Nanobody variants against a bS18 acetyltransferase

A tryptophan on a β-strand is the landmark of this site, with nonpolar neighbors close by and polar and charged side chains around them. The target is the [ribosomal protein bS18]-alanine N-acetyltransferase of a Marinimicrobia bacterium, and the binder is a 122-residue nanobody, numbered sequentially rather than by an antibody scheme. All structures and binding changes here come from a computational model, not from measurement.

Target sequence: MLSQYIYQNMNMSRLMIVRAENNHLKDIVNIEGHSFGKPWTYQSFSSEIMNEAGSNWVYVNNNQVKGYLFGWKIDFDYHINNIAVDVLERRKGIAGKMIDNIIFNLNIKNIFLEVSALNTEAIKLYQKIGFKESGVRLKYYHDRSDAILYQMKIK

Starting nanobody: QVQLQESGGGLVQAGGSLRLSCAVSGSIKIIKDMDWYRQAPGKQRELVASLAHNGDTNYADSVKGRFTITRDNAKNTVYLQMNSLKPEDTAVYYCHAFILASGGDGLFQDYWGQGTQVTVSS

This is the structural model for those sequences.
Amino acid sequence: MLSQYIYQNMNMSRLMIVRAENNHLKDIVNIEGHSFGKPWTYQSFSSEIMNEAGSNWVYVNNNQVKGYLFGWKIDFDYHINNIAVDVLERRKGIAGKMIDNIIFNLNIKNIFLEVSALNTEAIKLYQKIGFKESGVRLKYYHDRSDAILYQMKIK
Amino acid sequence: QVQLQESGGGLVQAGGSLRLSCAVSGSIKIIKDMDWYRQAPGKQRELVASLAHNGDTNYADSVKGRFTITRDNAKNTVYLQMNSLKPEDTAVYYCHAFILASGGDGLFQDYWGQGTQVTVSS
Repeated sequence: MLSQYIYQNMNMSRLMIVRAENNHLKDIVNIEGHSFGKPWTYQSFSSEIMNEAGSNWVYVNNNQVKGYLFGWKIDFDYHINNIAVDVLERRKGIAGKMIDNIIFNLNIKNIFLEVSALNTEAIKLYQKIGFKESGVRLKYYHDRSDAILYQMKIK
Repeated sequence: QVQLQESGGGLVQAGGSLRLSCAVSGSIKIIKDMDWYRQAPGKQRELVASLAHNGDTNYADSVKGRFTITRDNAKNTVYLQMNSLKPEDTAVYYCHAFILASGGDGLFQDYWGQGTQVTVSS
């Protein structure tokens, strides 16, 4: 009875989060274009789906992608390369749910990401989720903004 | 340790072509980005071409349409094909890569080659 309740709650989260496939790319590119000043291309997302280290996920509702998480699983570490949520679906915890999915399903010990120091909204989100600053790469981005390195240790 | 070694530089006439190579060796888990920079005497180092892990390329305006960056994953090697060379392309060219090395704390780090001279005569 209790394990069935727990399983049902976990399954609802997993049923809405699936592996990214080529049929998601139109929605992904649309969200990407509205989210970033220098968006990844369709070909770039397609290339990452083919990457051997790739562990890429989409949050889907009514056959529409509402968010995506692209990254690499290397040993017990997950490196976030791109994460976004549809503008109309923000503040619903979708980013956190996608991160929880990789923690639960992939036996991850650490999550790493890099974010522009200018992206204050993303930084707020990462700190709320439990990421801590682990370093800075000066003038890393093409717009010459610094990259702030974040790490979240699991357990 | 991880090392980057450039080759293919030299002297070439204006309008000519050169192909630079940069081989990455050592204990590598994964290569994220590979780039070419250049530095002319008395000037700051500038990005020439970048090749992101997802296949995205970017070029400096001064080389767009003339230079092409490519990668051979089997050889851990990045190339810069330089066509229609101009005297203004004369510089030391540096390979750069953002690499996760085997062993360590799981962080990507910057690695640089020693550079290769390209001289374009008019």

That tryptophan is the target's W72, and the nanobody starts with I30 and K32 of CDR1, H53 of CDR2 and F108 of CDR3 gathered against it. Each variant is compared with the parent sequence, meaning the best design up to that point.

H53G, in CDR2, weakens predicted binding. The histidine lies against the target's W40, E48, W72 and N81 and hydrogen-bonds to E48. Glycine has no side chain to fill that space and makes the loop more flexible, either of which could explain why the variant cannot be placed reliably on the target.

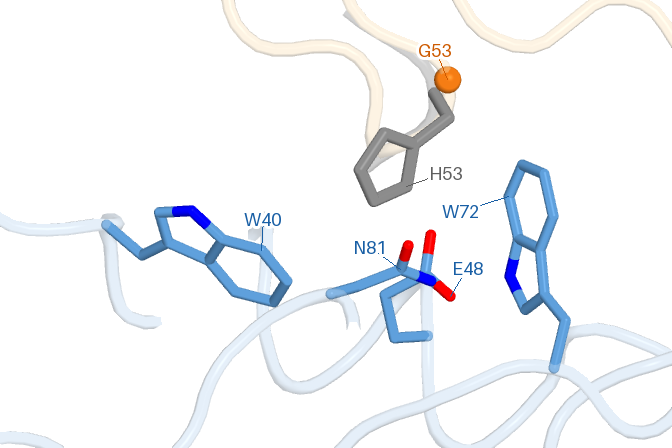
H53G beside target residues W40, E48, W72 and N81, with the old side chain gray, the new one orange and the target's residues blue. Here and below, any dashes link polar atoms that lie close in one sampled model; the discussion ignores those that don't recur across predictions.

With L100F, in CDR3, predicted affinity falls sharply. The leucine makes a nonpolar contact with the target's I74, while the phenylalanine variant has no dependable binding geometry. Both residues are hydrophobic, so I suspect the larger, rigid ring is the wrong shape for the space.

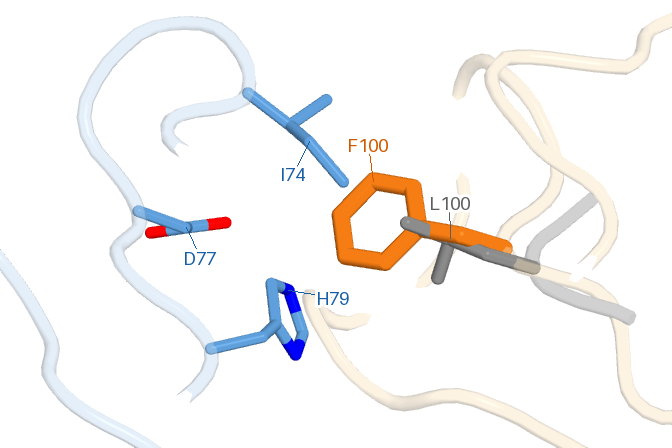
L100F with target residues I74, D77 and H79.

N54Y+G106L, spanning CDR2 and CDR3, is computed to be unfavorable. In the parent sequence, N54 rests against the target's W40, S44 and E48, and G106 just grazes its D77, H79 and F112. Both replacements add bulk, but the modelled complex is too uncertain to interpret, and neither can be blamed individually.

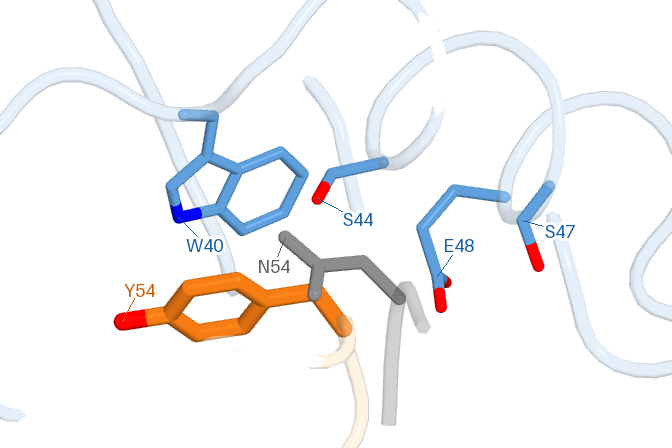
N54Y with target residues W40, S44, S47 and E48.

I30R, in CDR1, leaves predicted affinity about where it was. Arginine keeps the isoleucine's contacts with the target's W72 and I74 and adds a hydrogen bond to its N51. The cost of bringing a charge near nonpolar surface may cancel that bond. The starting sequence remains the parent.

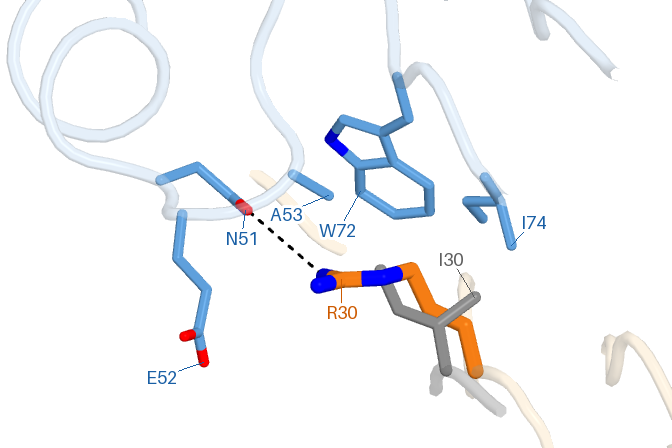
I30R with target residues N51, E52, A53, W72 and I74.

For I30M, predicted binding is stronger, and this variant becomes the parent sequence. Methionine touches the same target residues, W72 and I74, so the contacts alone do not explain the gain. An unbranched, flexible chain may settle against them better than isoleucine does, without arginine's charge.

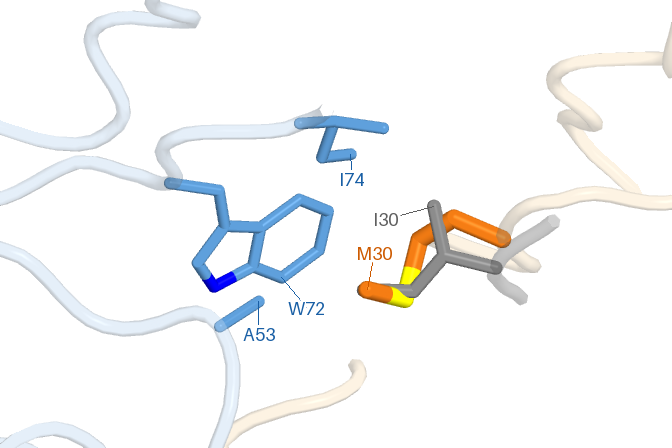
I30M with target residues A53, W72 and I74.

Predicted affinity falls with K29M+H53Q, in CDR1 and CDR2. The binder's K29 forms a salt bridge with the target's D75, whereas methionine only brushes D75 and I74. Glutamine at 53 keeps the histidine's contact with the target's W72 but loses E48, and the binder's K32 drops a hydrogen bond to the target's N81. Any of these losses could contribute.

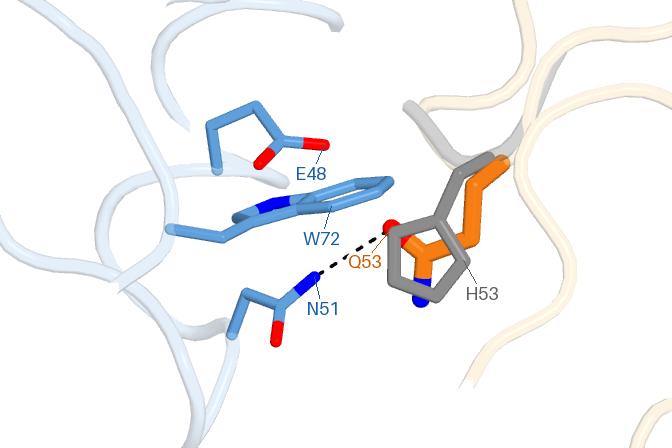
H53Q with target residues E48, N51 and W72.

K32H, in CDR1, is computed to be strongly unfavorable. This lysine does three jobs on the target: it lies along W72, hydrogen-bonds to N81 and forms a salt bridge with E114. Histidine is shorter and mostly neutral, so it probably cannot do all three, and the model finds no convincing arrangement of the complex.

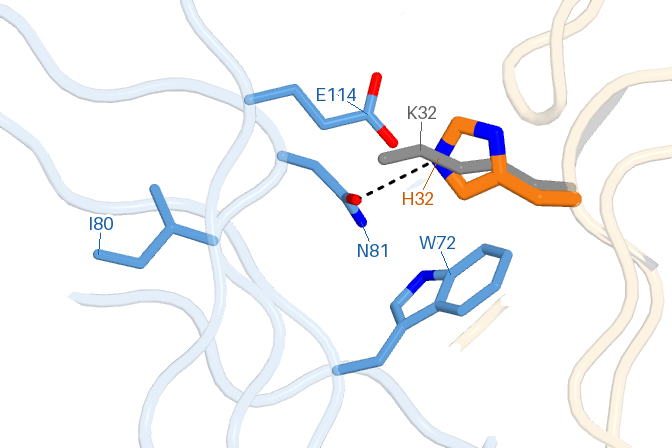
K32H with target residues W72, I80, N81 and E114.

F108Y, in CDR3, gives weaker predicted binding. Tyrosine retains the phenylalanine's contacts with the target's W72 and H79, but the bond from the binder's K32 to the target's N81 disappears. The added hydroxyl may disturb a closely fitted cluster.

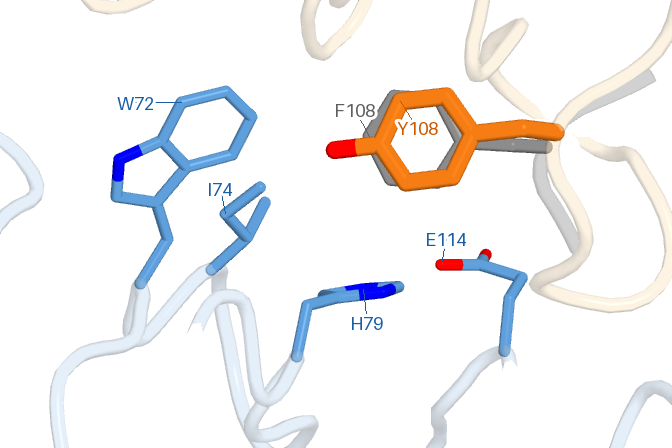
F108Y with target residues W72, I74, H79 and E114.

Predicted affinity is essentially unchanged by H96Q, at the base of CDR3. Histidine and glutamine both make only glancing contact with the target's R137, so there seems little to gain or lose. The parent sequence keeps its histidine.

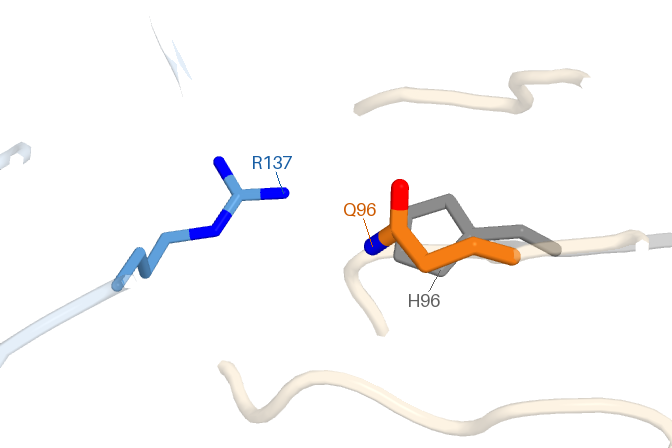
H96Q with target residue R137.

L107Q, in CDR3, raises predicted affinity and is carried forward. Leucine contacts the target's F112; glutamine keeps that contact, adds L149 and hydrogen-bonds to S134. This spot appears to suit a side chain whose carbon stem can lie on nonpolar surface while its tip reaches a polar partner.

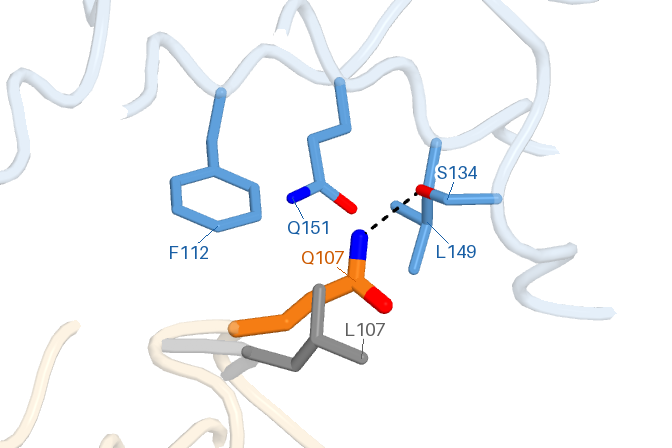
L107Q with target residues F112, S134, L149 and Q151.

N54W, in CDR2, is computed to be favorable and joins the parent sequence. Tryptophan keeps the asparagine's contacts with the target's W40, S44 and E48, extends to W72 and N81, and gains a backbone hydrogen bond with S44. The binder's H53 meanwhile gives up W40, E48 and N81, so the broad indole seems to take over space its neighbor occupied. Bulk at 54 is thus not in itself an explanation for the N54Y+G106L result.

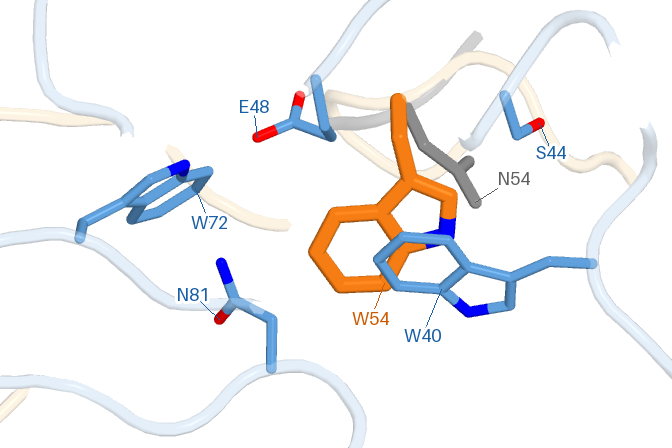
N54W with target residues W40, S44, E48, W72 and N81.

Predicted binding is weaker with N58S, also in CDR2. The asparagine hydrogen-bonds to the target's K38, while the shorter serine only skims K38 and H142. The binder's W54 also loses the target's E48, W72 and N81, and H53 returns to W40 and N81. I read this as N58 helping to hold the whole loop in position.

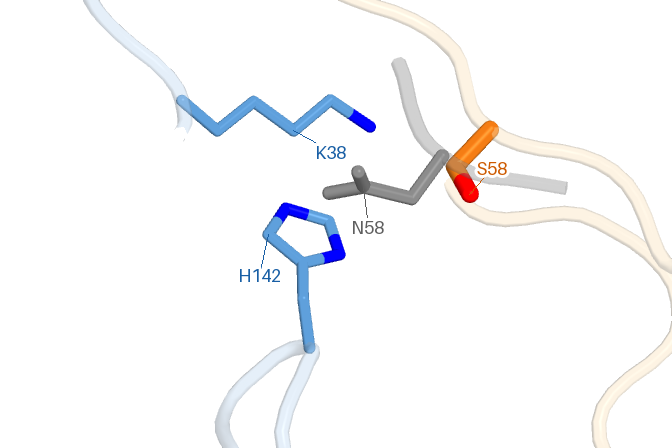
N58S with target residues K38 and H142.

F108Q brings a large fall in predicted affinity. Glutamine abandons the target's W72 and H79 and instead hydrogen-bonds to its E114 and R137. The binder's K32 loses its bond to the target's N81, and W54 comes away from E48 and W72. The new polar bonds, and some added packing elsewhere, apparently cannot make up for the aromatic ring.

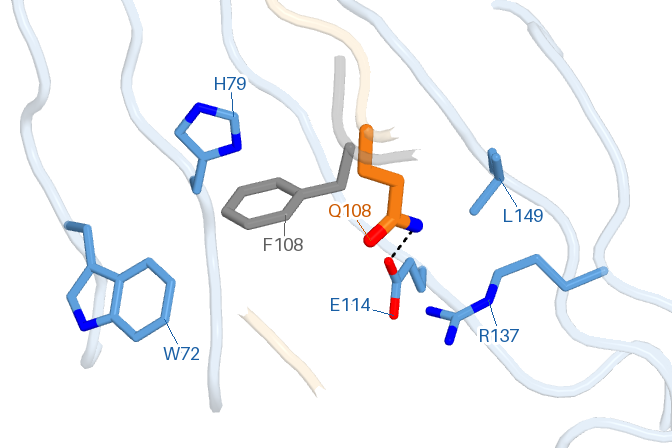
F108Q with target residues W72, H79, E114, R137 and L149.

With D33E+H96Q, in CDR1 and CDR3, predicted affinity rises, and both replacements are kept. D33 hydrogen-bonds to the target's Y140, whereas glutamate, one carbon longer, forms salt bridges with its R137 and R144. The framework joins in too: the binder's Y37 and L47 meet the target's R144, and its Q44 hydrogen-bonds to the target's H142. Position 96 still hardly reaches R137. Since H96Q alone was neutral, D33E is the likelier cause, although that test used an earlier parent sequence.

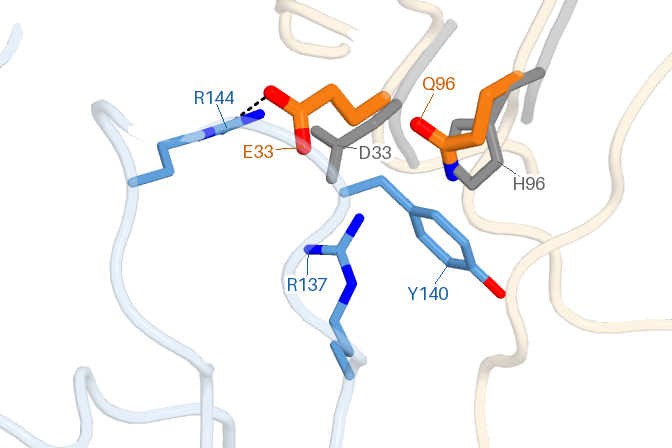
D33E+H96Q with target residues R137, Y140 and R144.

D35Y+W54D, in CDR1 and CDR2, makes predicted binding much weaker. The binder's D35 trades a salt bridge with the target's R144 for a tyrosine hydrogen bond to R137, and the binder's Y37 loses its bond to R144 as well. Of the tryptophan's broad footprint on the target, aspartate at 54 retains only S44, though the binder's H53 regains E48. A charge pair and a large packing surface go together, so their shares of the loss cannot be separated.

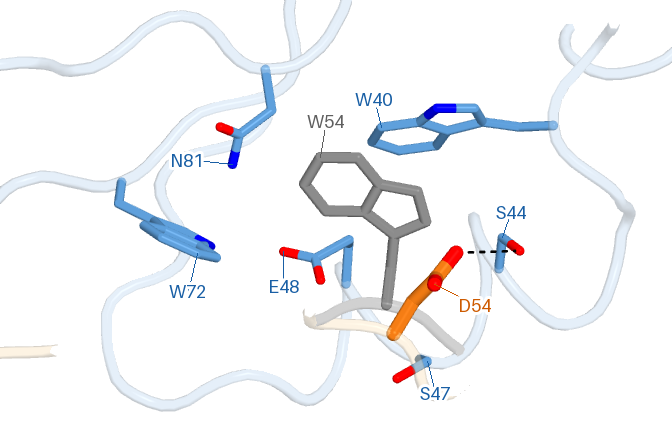
W54D with target residues W40, S44, S47, E48, W72 and N81.

F108S is computed to be very unfavorable. Serine leaves the target's W72 and H79 and only grazes L149. The binder's K32 shifts its hydrogen bond from the target's N81 to H79, and the binder's Y37 loses Y141 and R144; new bonds from H53 do not compensate. Taken with tyrosine and glutamine, this suggests that position 108 needs a large, wholly nonpolar side chain.

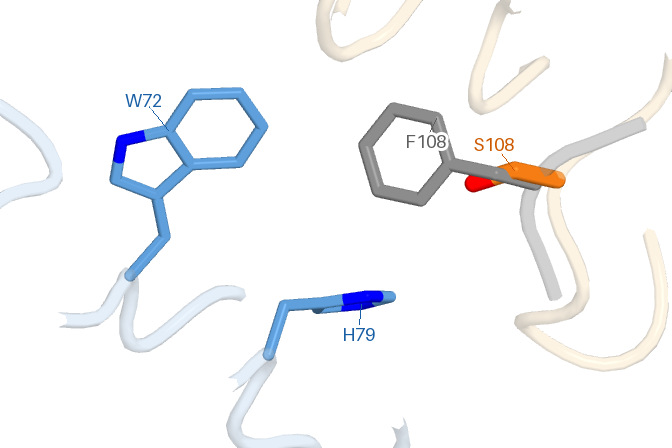
F108S with target residues W72 and H79.

D56S, in CDR2, makes no real difference to predicted affinity and is not adopted. The aspartate hydrogen-bonds to the target's S44 and to both the side chain and backbone of T41, while serine only brushes W40 and S44. A few contacts from the binder's Y37, L47 and Q107 lapse as well. The contacts would suggest a loss and do not explain this result; perhaps the bonds are worth little more than those aspartate makes with water.

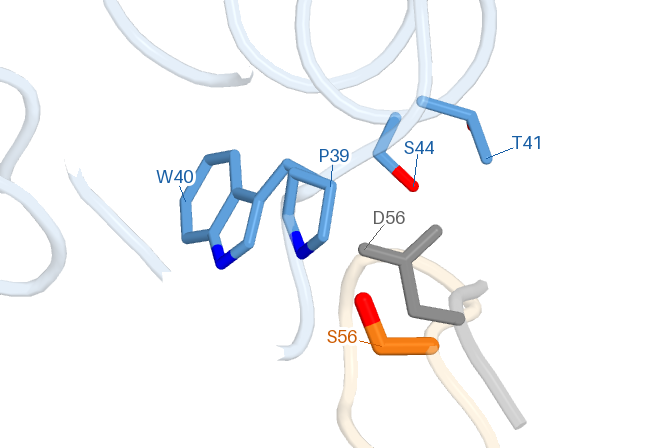
D56S with target residues P39, W40, T41 and S44.

The best design overall carries I30M+D33E+N54W+H96Q+L107Q. Its predicted binding is far stronger than that of the starting nanobody, and its interface is modelled with confidence.

Final nanobody: QVQLQESGGGLVQAGGSLRLSCAVSGSIKMIKEMDWYRQAPGKQRELVASLAHWGDTNYADSVKGRFTITRDNAKNTVYLQMNSLKPEDTAVYYCQAFILASGGDGQFQDYWGQGTQVTVSS

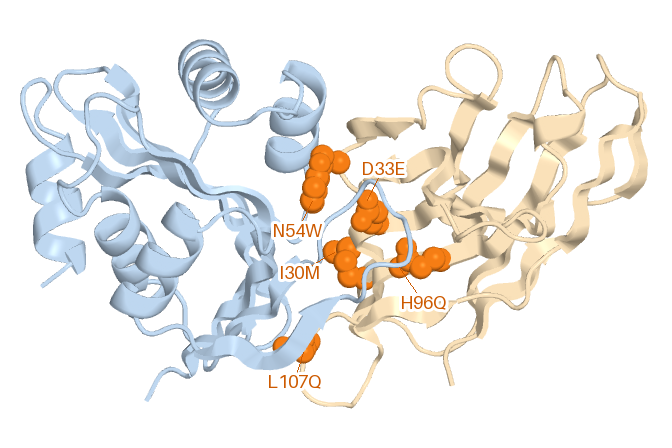
The whole final complex, with the target pale blue, the binder pale orange and the side chains that differ from the start as orange spheres.

The predictions favor a binder that closely surrounds the target's W72. That means phenylalanine at binder position 108 against W72 and H79, methionine at 30 against W72 and I74, and tryptophan at 54 spanning W40 to W72, with histidine beside it at 53. Lysine at 32 ties this core to the target's N81 and E114, and leucine suits position 100 next to I74.

Around the core, the model prefers polar side chains long enough to reach their partners: glutamine at 107 for the target's S134, asparagine at 58 for its K38 and, most likely, glutamate at 33 for its R137 and R144. The salt bridges from the binder's K29 and D35 look worth keeping, though neither was tested alone, while positions 56 and 96 tolerate the replacements tried. The predictions argue against polar groups at 108, histidine at 32, glycine at 53, phenylalanine at 100 and serine at 58, and against giving up aromatic packing around the target's W72 for extra hydrogen bonds.